Engineer: The target is an alpha/beta-hydrolase from Sistotremastrum: MTTTNKTLAGPIGNCCIQGFKHEGTPVGQKIHIGGMDTYISYPPNWSSDGPKKIIFAFPDVFGTFYVNNDLVLDHFAFLGFLVIAPDYFQGDSVTKYVVSEVGTDVVTKPGFDLNTWVAPHIKFAKQAVPIWIKAVRAEFDAPGTQWATIGYCFGAPFVLDLLAEDDAVVAGAFAHPAFLDEDHFRNIKKPLYMAVPDVDELYPAESRHITEEILTKKGHKYVSQIFGAVRHGFSTKANLAVPYERWVKEECARGFEGWLNQFFAT

The starting nanobody is: QLQLVESGGGLVQAGGSLRLSCTASGSTRGMGWFRQGPGKEREFVASIGYSGIITYYVDSVKGRFTISRDNAKNTLYLQMNSLKSEDTAVYYCAARPLDSTSNDDHWGKGTRVTVSS

Predicted structure:
């Protein structure tokens, strides 16, 4: 029997840079580890409770050191997780090229081409992330430590790679994914939470149905959370002035928290 | 199978010092010390990353205990100064093998520390 490997979540598109910039002051720190600058956010009790629960977080195309993404990671840190995320864009995220972040009316610098921009970054990230994971594990892993993973858009493949290949990761979640094929879902061994909009040109309903058929046939532990009337990027770039969009962003984070806590040992 | 052997426990007067050692049969990622006092659950004491730069201590031992490691000897240390009666416990070494992605902790059999007043 011949198996195809159809693309289920497409490459980066304009929907990935649309949305709203948020306000706030991130509370995490910048470190350098495993060949990359890295955002780390500590839970309130880290030093007094010892190493416990650590999240590998894989950001969208805005990367770490961007207020929206860092605030999301700080939220998980406040919930009791140590959160660590690589700058796999090496200081060259889309933040350098996006002039205006107001809904669908994104303005970019003259000559910027998203498809040209992403090609070297996805190549680098694929090579660099496994090395970074190993380095982070060597320094932050301790007896009793448990690991999980979350990812957004561009970051979704790295979530699934960990769920397929890494025995220490107990569960993972992604939101509004990019760059996935059928094999990403065929190969995972660990529980998966998916938070997606009802309409997404990168991950259309047909792809959701194929994903769910693959996971159901495997007997896999998963959740498919579908939010109506929101866009790709709802978890990181929501219009917080719109109560429904704020609720969806918060409910996505709550879903991730509940999922990870279900699989962390108590 | 990674094997861990603790040594250096004993009886000591309050205010005194002890140095615990733990020799591993192979290379390890993070290593740590845990302790279990009479009638209590095992609790975290200190941990150290592979390079020795990243360390953590429970608040009750900060400033008194120092964790260190010598990777050439596969050995973990705990220098315990200004000992108090509440430090009385069996001290356990724990580690994870360097070449494993598993969450399985490996434990030594423990070494007893008794602090008399």
């Amino acid at each position: 029997m011949t198996t195809t490997n159809k693309t289920l979540a497409g490459p980066i598109g304009n929907c990935c840079i649309q949305g709203f910039k948020h306000e706030g002051t991130p509370v995490g720190q910048k470190i350098h580890i495993g060949g990359m600058d890295t955002y780390i956010s500590y839970p309130p009790n880290w030093s007094s409770d010892g190493p416990k629960k650590i999240i590998f977080a894989f950001p969208d195309v805005f990367g770490t050191f961007y207020v929206n993404n860092d605030l999301v990671l700080d939220h998980f840190a406040f919930l009791g997780f140590l959160v660590i995320a690589p700058d796999y864009f090496q200081g060259d995220s889309v933040t350098k090229y996006v002039v205006s972040e107001v809904g669908t009316d994104v303005v970019t610098k003259p000559g910027f081409d998203l498809n040209t921009w992403v090609a070297p970054h996805i190549k680098f990230a694929k090579q660099a992330v496994p090395i970074w994971i190993k380095a982070v594990r060597a320094e932050f892993d301790a007896p009793g430590t448990q690991w999980a993973t979350i990812g957004y858009c561009f970051g979704a493949p790295f979530v699934l790679d960990l769920l397929a290949e890494d025995d220490a990761v107990v569960a993972g979640a992604f939101a509004h994914p990019a760059f996935l094929d059928e094999d990403h879902f065929r190969n995972i061994k660990k529980p998966l939470y998916m938070a997606v909009p009802d309409v997404d040109e990168l991950y259309p309903a047909e792809s959701r149905h194929i994903t769910e058929e693959i996971l159901t046939k495997k007997g896999h532990k998963y959740v498919s959370q579908i939010f109506g009337a929101v866009r790709h990027g709802f978890s990181t770039k929501a219009n917080l002035a719109v109560p429904y969009e704020r609720w969806v962003k918060e409910e996505c984070a709550r879903g991730f928290e509940g999922w990870l806590n279900q699989f962390f040992a108590t | 199978q990674l094997q861990l052997v603790e040594s250096g426990g004993g009886l000591v007067q309050a205010g005194g010092s002890l140095r615990l050692s733990c020799t591993a049969s192979g290379s390890t990622r993070g290593m740590g010390w845990f302790r279990q006092g009479p009638g209590k659950e095992r609790e975290f004491v200190a941990s150290i990353g592979y390079s020795g730069i990243i360390t953590y201590y429970v608040d009750s031992v900060k400033g008194r205990f120092t964790i260190s490691r010598d990777n050439a000897k596969n050995t973990l240390y705990l220098q315990m100064n200004s000992l108090k009666s509440e430090d009385t416990a069996v001290y356990y070494c724990a580690a994870r093998p360097l070449d494993s992605t598993s969450n399985d902790d490996h434990w030594g059999k423990g070494t007893r520390v008794t602090v008399s007043s």

Analyst: All structures and binding effects here are computed predictions that only experiments could confirm.

Engineer: In the binder, Arg29 lies against target Arg137 and salt-bridges Asp141, Tyr50 meets target Ala138, and Asp105 touches target Pro143 and Gly144. What is the expected outcome of R29S+Y50R+D105F?

Analyst: Probably diminished binding, so the starting design remains the template. No reliable complex emerges, and the three effects cannot be separated.

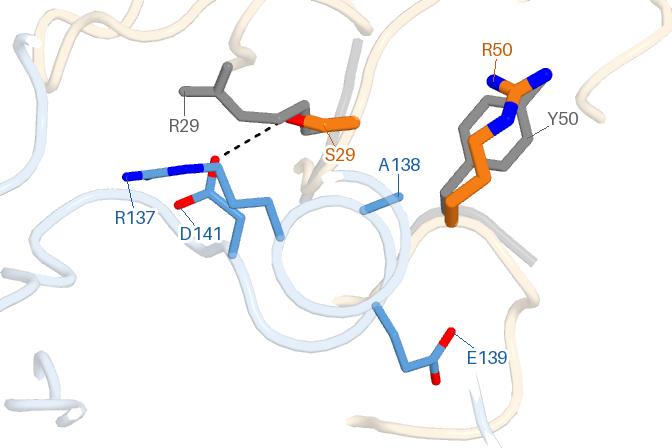
R29S+Y50R near target Arg137, Ala138 and Asp141, with old side chains gray, new ones orange and target residues blue. Only one of the repeated predictions is pictured each time, with dashes for its possible hydrogen bonds; some don't hold up in repeat predictions, and the text doesn't count them.

Engineer: Binder Tyr50 rests on target Ala138, their backbones hydrogen-bonded, while binder Pro97 has no lasting contact. What is the net effect of Y50F+P97I?

Analyst: A predicted gain, and this becomes the template. Phe50 keeps both contacts, suggesting the hydroxyl is dispensable, and Ile97 finds no regular partner. Contacts shift elsewhere without clearly explaining the gain.

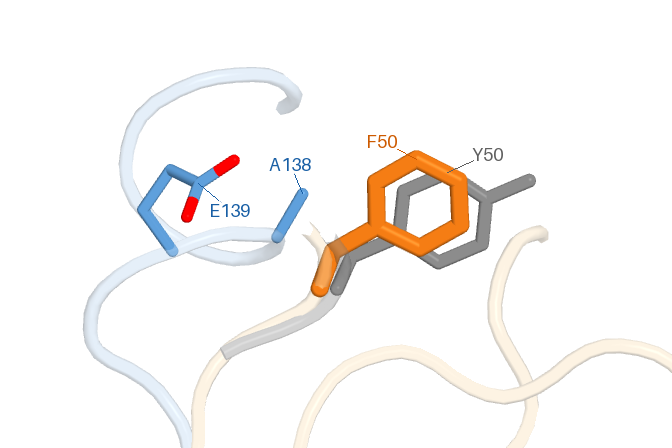
Y50F beside target Ala138 and Glu139.

Engineer: Binder Ser51 hydrogen-bonds to target Glu139, on the helix that binder Arg29 and Phe50 also touch. Is R29M+F50N+S51R likely to strengthen binding?

Analyst: No, it is predicted to weaken it greatly. Asn50 preserves the old contacts and Arg51 salt-bridges target Glu139, but the serine's hydrogen bonds vanish, and neutral Met29 cannot pair with target Asp141. Those losses may outweigh the new bridge.

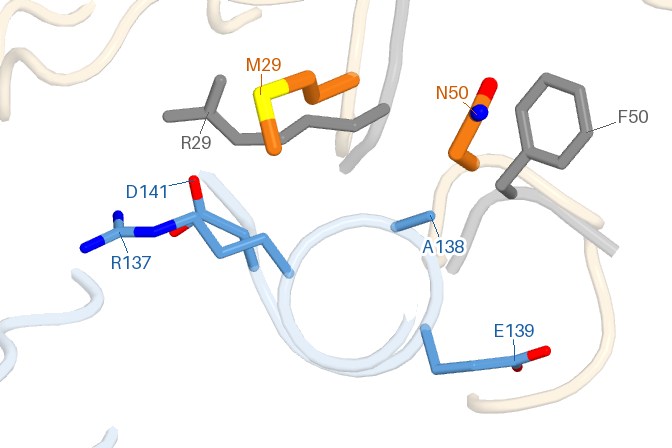
R29M+F50N with target Arg137, Ala138 and Asp141.

Engineer: Binder Ile54 leans on target Phe140. Does I54M make the binder stickier?

Analyst: No, less sticky in the prediction. Met54 touches target Glu139 as well as Phe140, but binder Asn103 loses its hydrogen bonds to target Asp167. Branched isoleucine may fit better than flexible methionine.

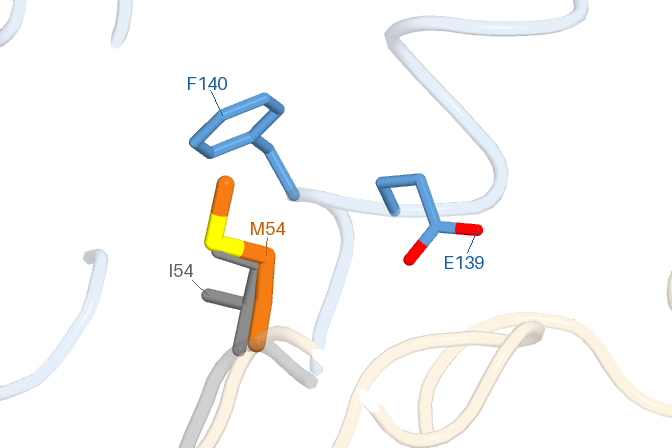
I54M beside target Glu139 and Phe140.

Engineer: Binder Gly30 grazes target Ala138 and the Asp141 to Pro143 stretch, and binder Asp104 sits near the similarly charged target Asp167. Would G30L+D104E disrupt binding?

Analyst: Yes, severe disruption is predicted, with no dependable binding arrangement. Leucine might suit the nearby polar groups poorly, and glutamate retains the negative charge, but neither substitution is isolated.

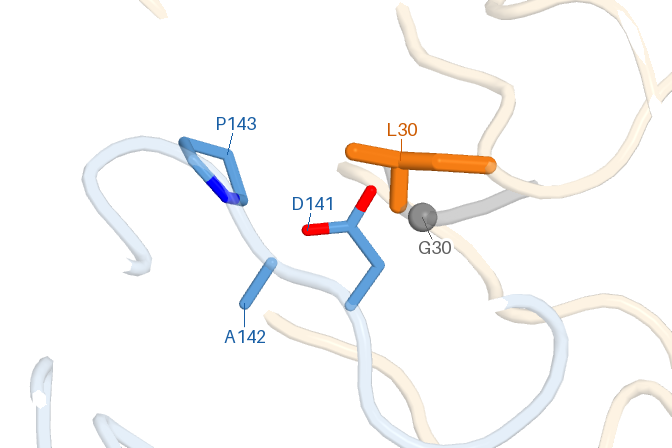
G30L near target Asp141, Ala142 and Pro143.

Engineer: Binder Asp99 salt-bridges target Lys134, and binder Asp105 hydrogen-bonds to the backbone of target Gly144. What should we expect from D99N+D105F?

Analyst: Much weaker predicted binding, with the binder's placement uncertain. Both carboxylates disappear, and either loss could matter.

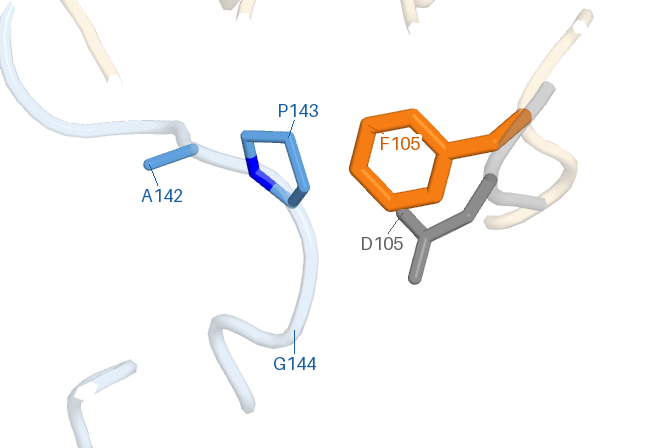
D105F near target Ala142, Pro143 and Gly144.

Engineer: Binder Phe50 contacts target Ala138. What is the net effect of F50L?

Analyst: Essentially none is predicted, so the template keeps Phe50. Leucine retains the packing and backbone hydrogen bond, suggesting an aromatic ring is unnecessary.

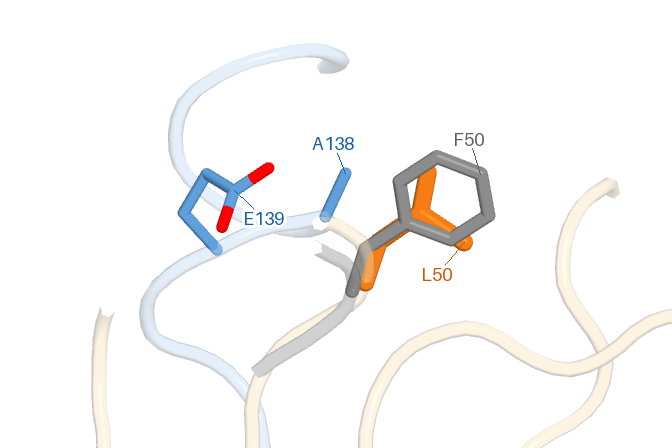
F50L beside target Ala138 and Glu139.

Engineer: Binder Gly30 and Phe50 both border target Ala138, while binder Asp105 holds target Pro143 and Gly144. Is G30M+F50Y+D105Y likely to strengthen binding?

Analyst: No, predicted binding falls sharply, and no trustworthy complex forms. Tyr50 was accommodated in the starting design, so suspicion falls more on the other two substitutions.

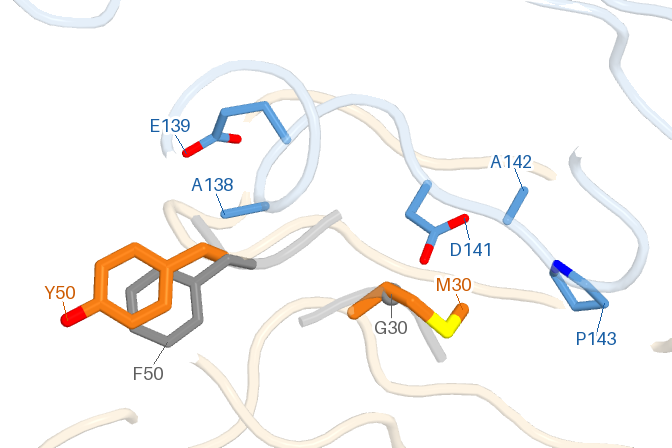
G30M+F50Y with target Ala138, Glu139 and Asp141 to Pro143.

Engineer: Binder Arg96 lies against target Asp141 and Ala142, salt-bridging the former and hydrogen-bonding to the backbone of target Thr145. Does R96S make the binder stickier?

Analyst: No, it is modelled as far less sticky, with no settled placement. Serine lacks arginine's reach and charge, so this single substitution probably removes an anchor on the target loop.

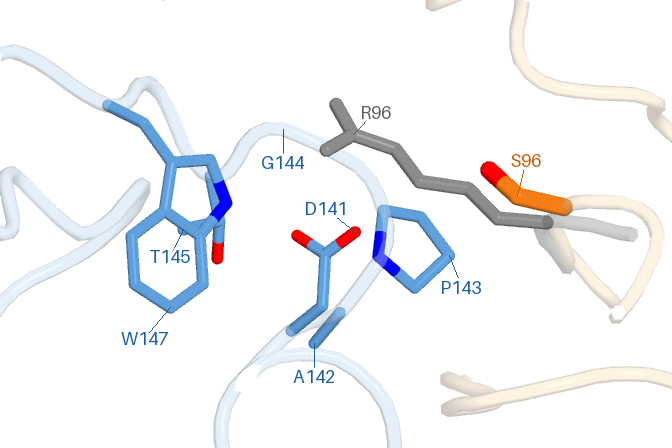
R96S laid onto the template's pose, near target Asp141 to Thr145 and Trp147.

Engineer: Binder Arg29 pairs with target Asp141, binder Ile53 has no stable partner, and binder Asp105 bonds to target Gly144. Would R29K+I53R+D105Y disrupt binding?

Analyst: Yes, computed binding is badly disrupted, leaving no reliable contacts to inspect. Lysine preserves the charge at 29, whereas replacing Asp105 keeps coinciding with losses, making it the likeliest cause.

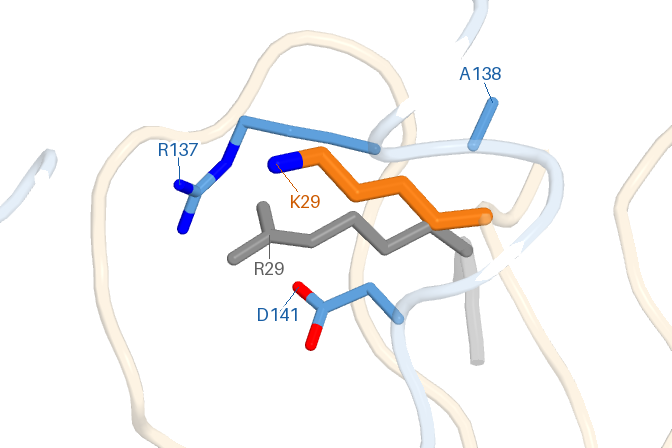
R29K beside target Arg137, Ala138 and Asp141.

Engineer: What is the expected outcome of I53R alone, given that the isoleucine makes no consistent contact?

Analyst: Probably improved binding, and this variant becomes the template. Arg53 only brushes target Glu139, so the predicted benefit may reflect loose charge attraction. It also suggests I53R was not behind the previous loss.

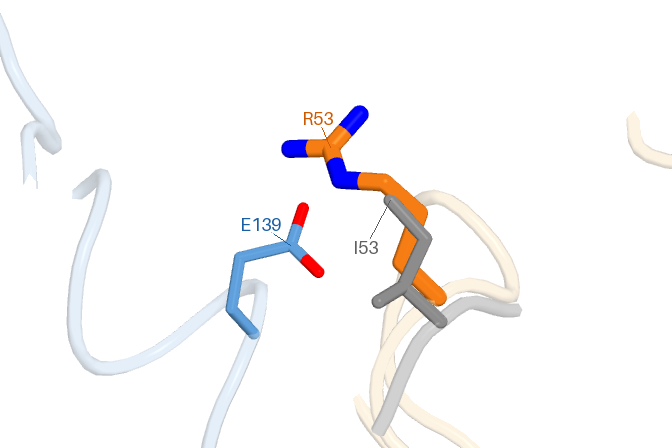
I53R near target Glu139.

Engineer: Binder Asn103 hydrogen-bonds to target Arg137 and Asp167, and binder Asp105 still meets target Pro143 and Gly144. What is the net effect of N103V+D105Y?

Analyst: A large predicted loss, without a credible docked structure. Valine cannot make side-chain hydrogen bonds, but replacing the aspartate might be enough to explain it.

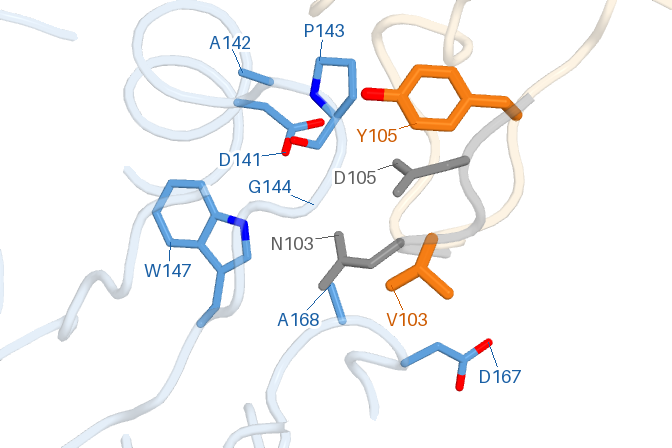
N103V+D105Y with target Pro143, Gly144, Asp167 and Ala168.

Engineer: Is D105L alone, at that same contact with target Pro143 and Gly144, likely to strengthen binding?

Analyst: No, it is expected to weaken it greatly, and the placement again becomes uncertain. Leucine roughly matches aspartate's shape but cannot accept a hydrogen bond from the target backbone, which points to the carboxylate as important.

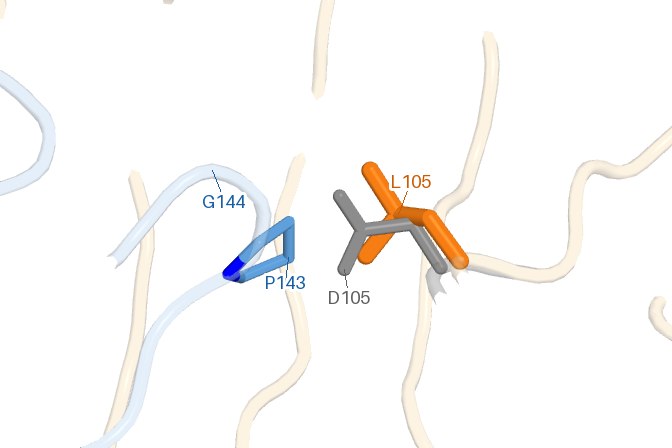
D105L beside target Pro143 and Gly144.

Engineer: Binder Arg29 bridges to target Asp141, binder Gly30 skims target Ala138 and the following loop, and binder Asp104 neighbours target Asp167. Does R29K+G30R+D104K make the binder stickier?

Analyst: Yes, far stickier by prediction, and it becomes the template. Lys29 keeps the salt bridge. Arg30 hydrogen-bonds to the backbones of target Ala138 and Glu139 and lies against Glu139, Phe140 and Ala142. Lys104 has no persistent contact but may relieve repulsion from target Asp167. No single substitution can take the credit, though position 30 evidently has room for a long side chain.

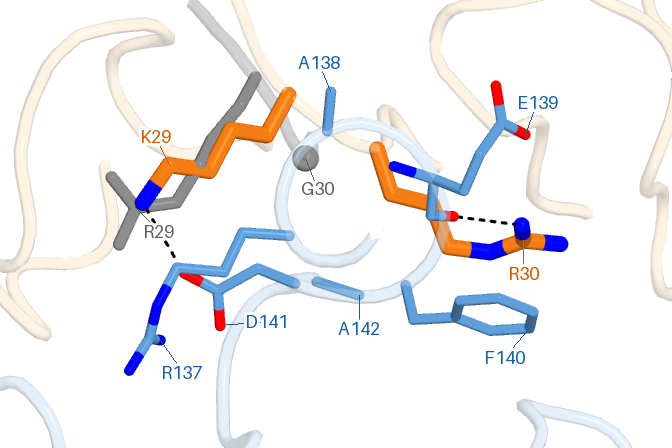
R29K+G30R with target Arg137 through Ala142.

Engineer: Which design is best overall?

Analyst: The predictions favor the one carrying R29K+G30R+Y50F+I53R+P97I+D104K: QLQLVESGGGLVQAGGSLRLSCTASGSTKRMGWFRQGPGKEREFVASIGFSGRITYYVDSVKGRFTISRDNAKNTLYLQMNSLKSEDTAVYYCAARILDSTSNKDHWGKGTRVTVSS

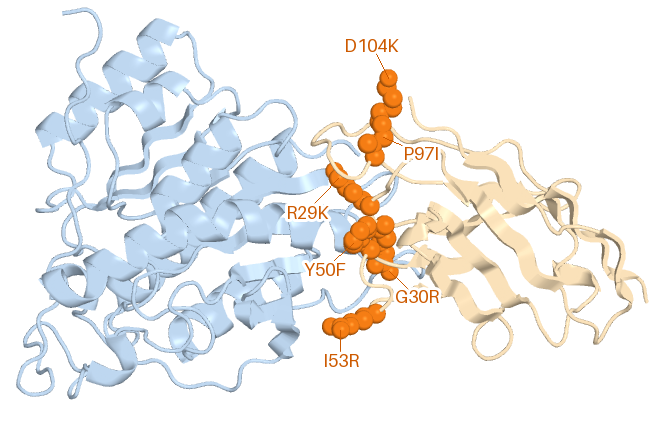
The whole final complex, target pale blue and binder pale orange, with side chains that differ from the start as orange spheres.

Engineer: What does this target want from a binder?

Analyst: The predictions favor gripping the target's helix end and adjoining loop, Arg137 to Thr145, through positive charges and hydrogen bonds to its backbone. The clearest binder anchors are Arg96, reaching target Asp141 and Thr145, and Asp105, bonding to target Gly144.

They also favor a basic residue at binder position 29, arginine at 53 near target Glu139, and Arg30 with Lys104, although those two are supported only as part of a combination. Binder Ser51 supplies hydrogen bonds, isoleucine beats methionine at 54, and phenylalanine or leucine serves at 50. Binder Phe44 and Tyr56 cover a second patch around target Ser48 to Pro51, but their importance is untested.

Avoid shortening Arg96 to serine or putting hydrophobic or aromatic residues at 105. Be wary of leucine or methionine at 30, though both appear only alongside other substitutions.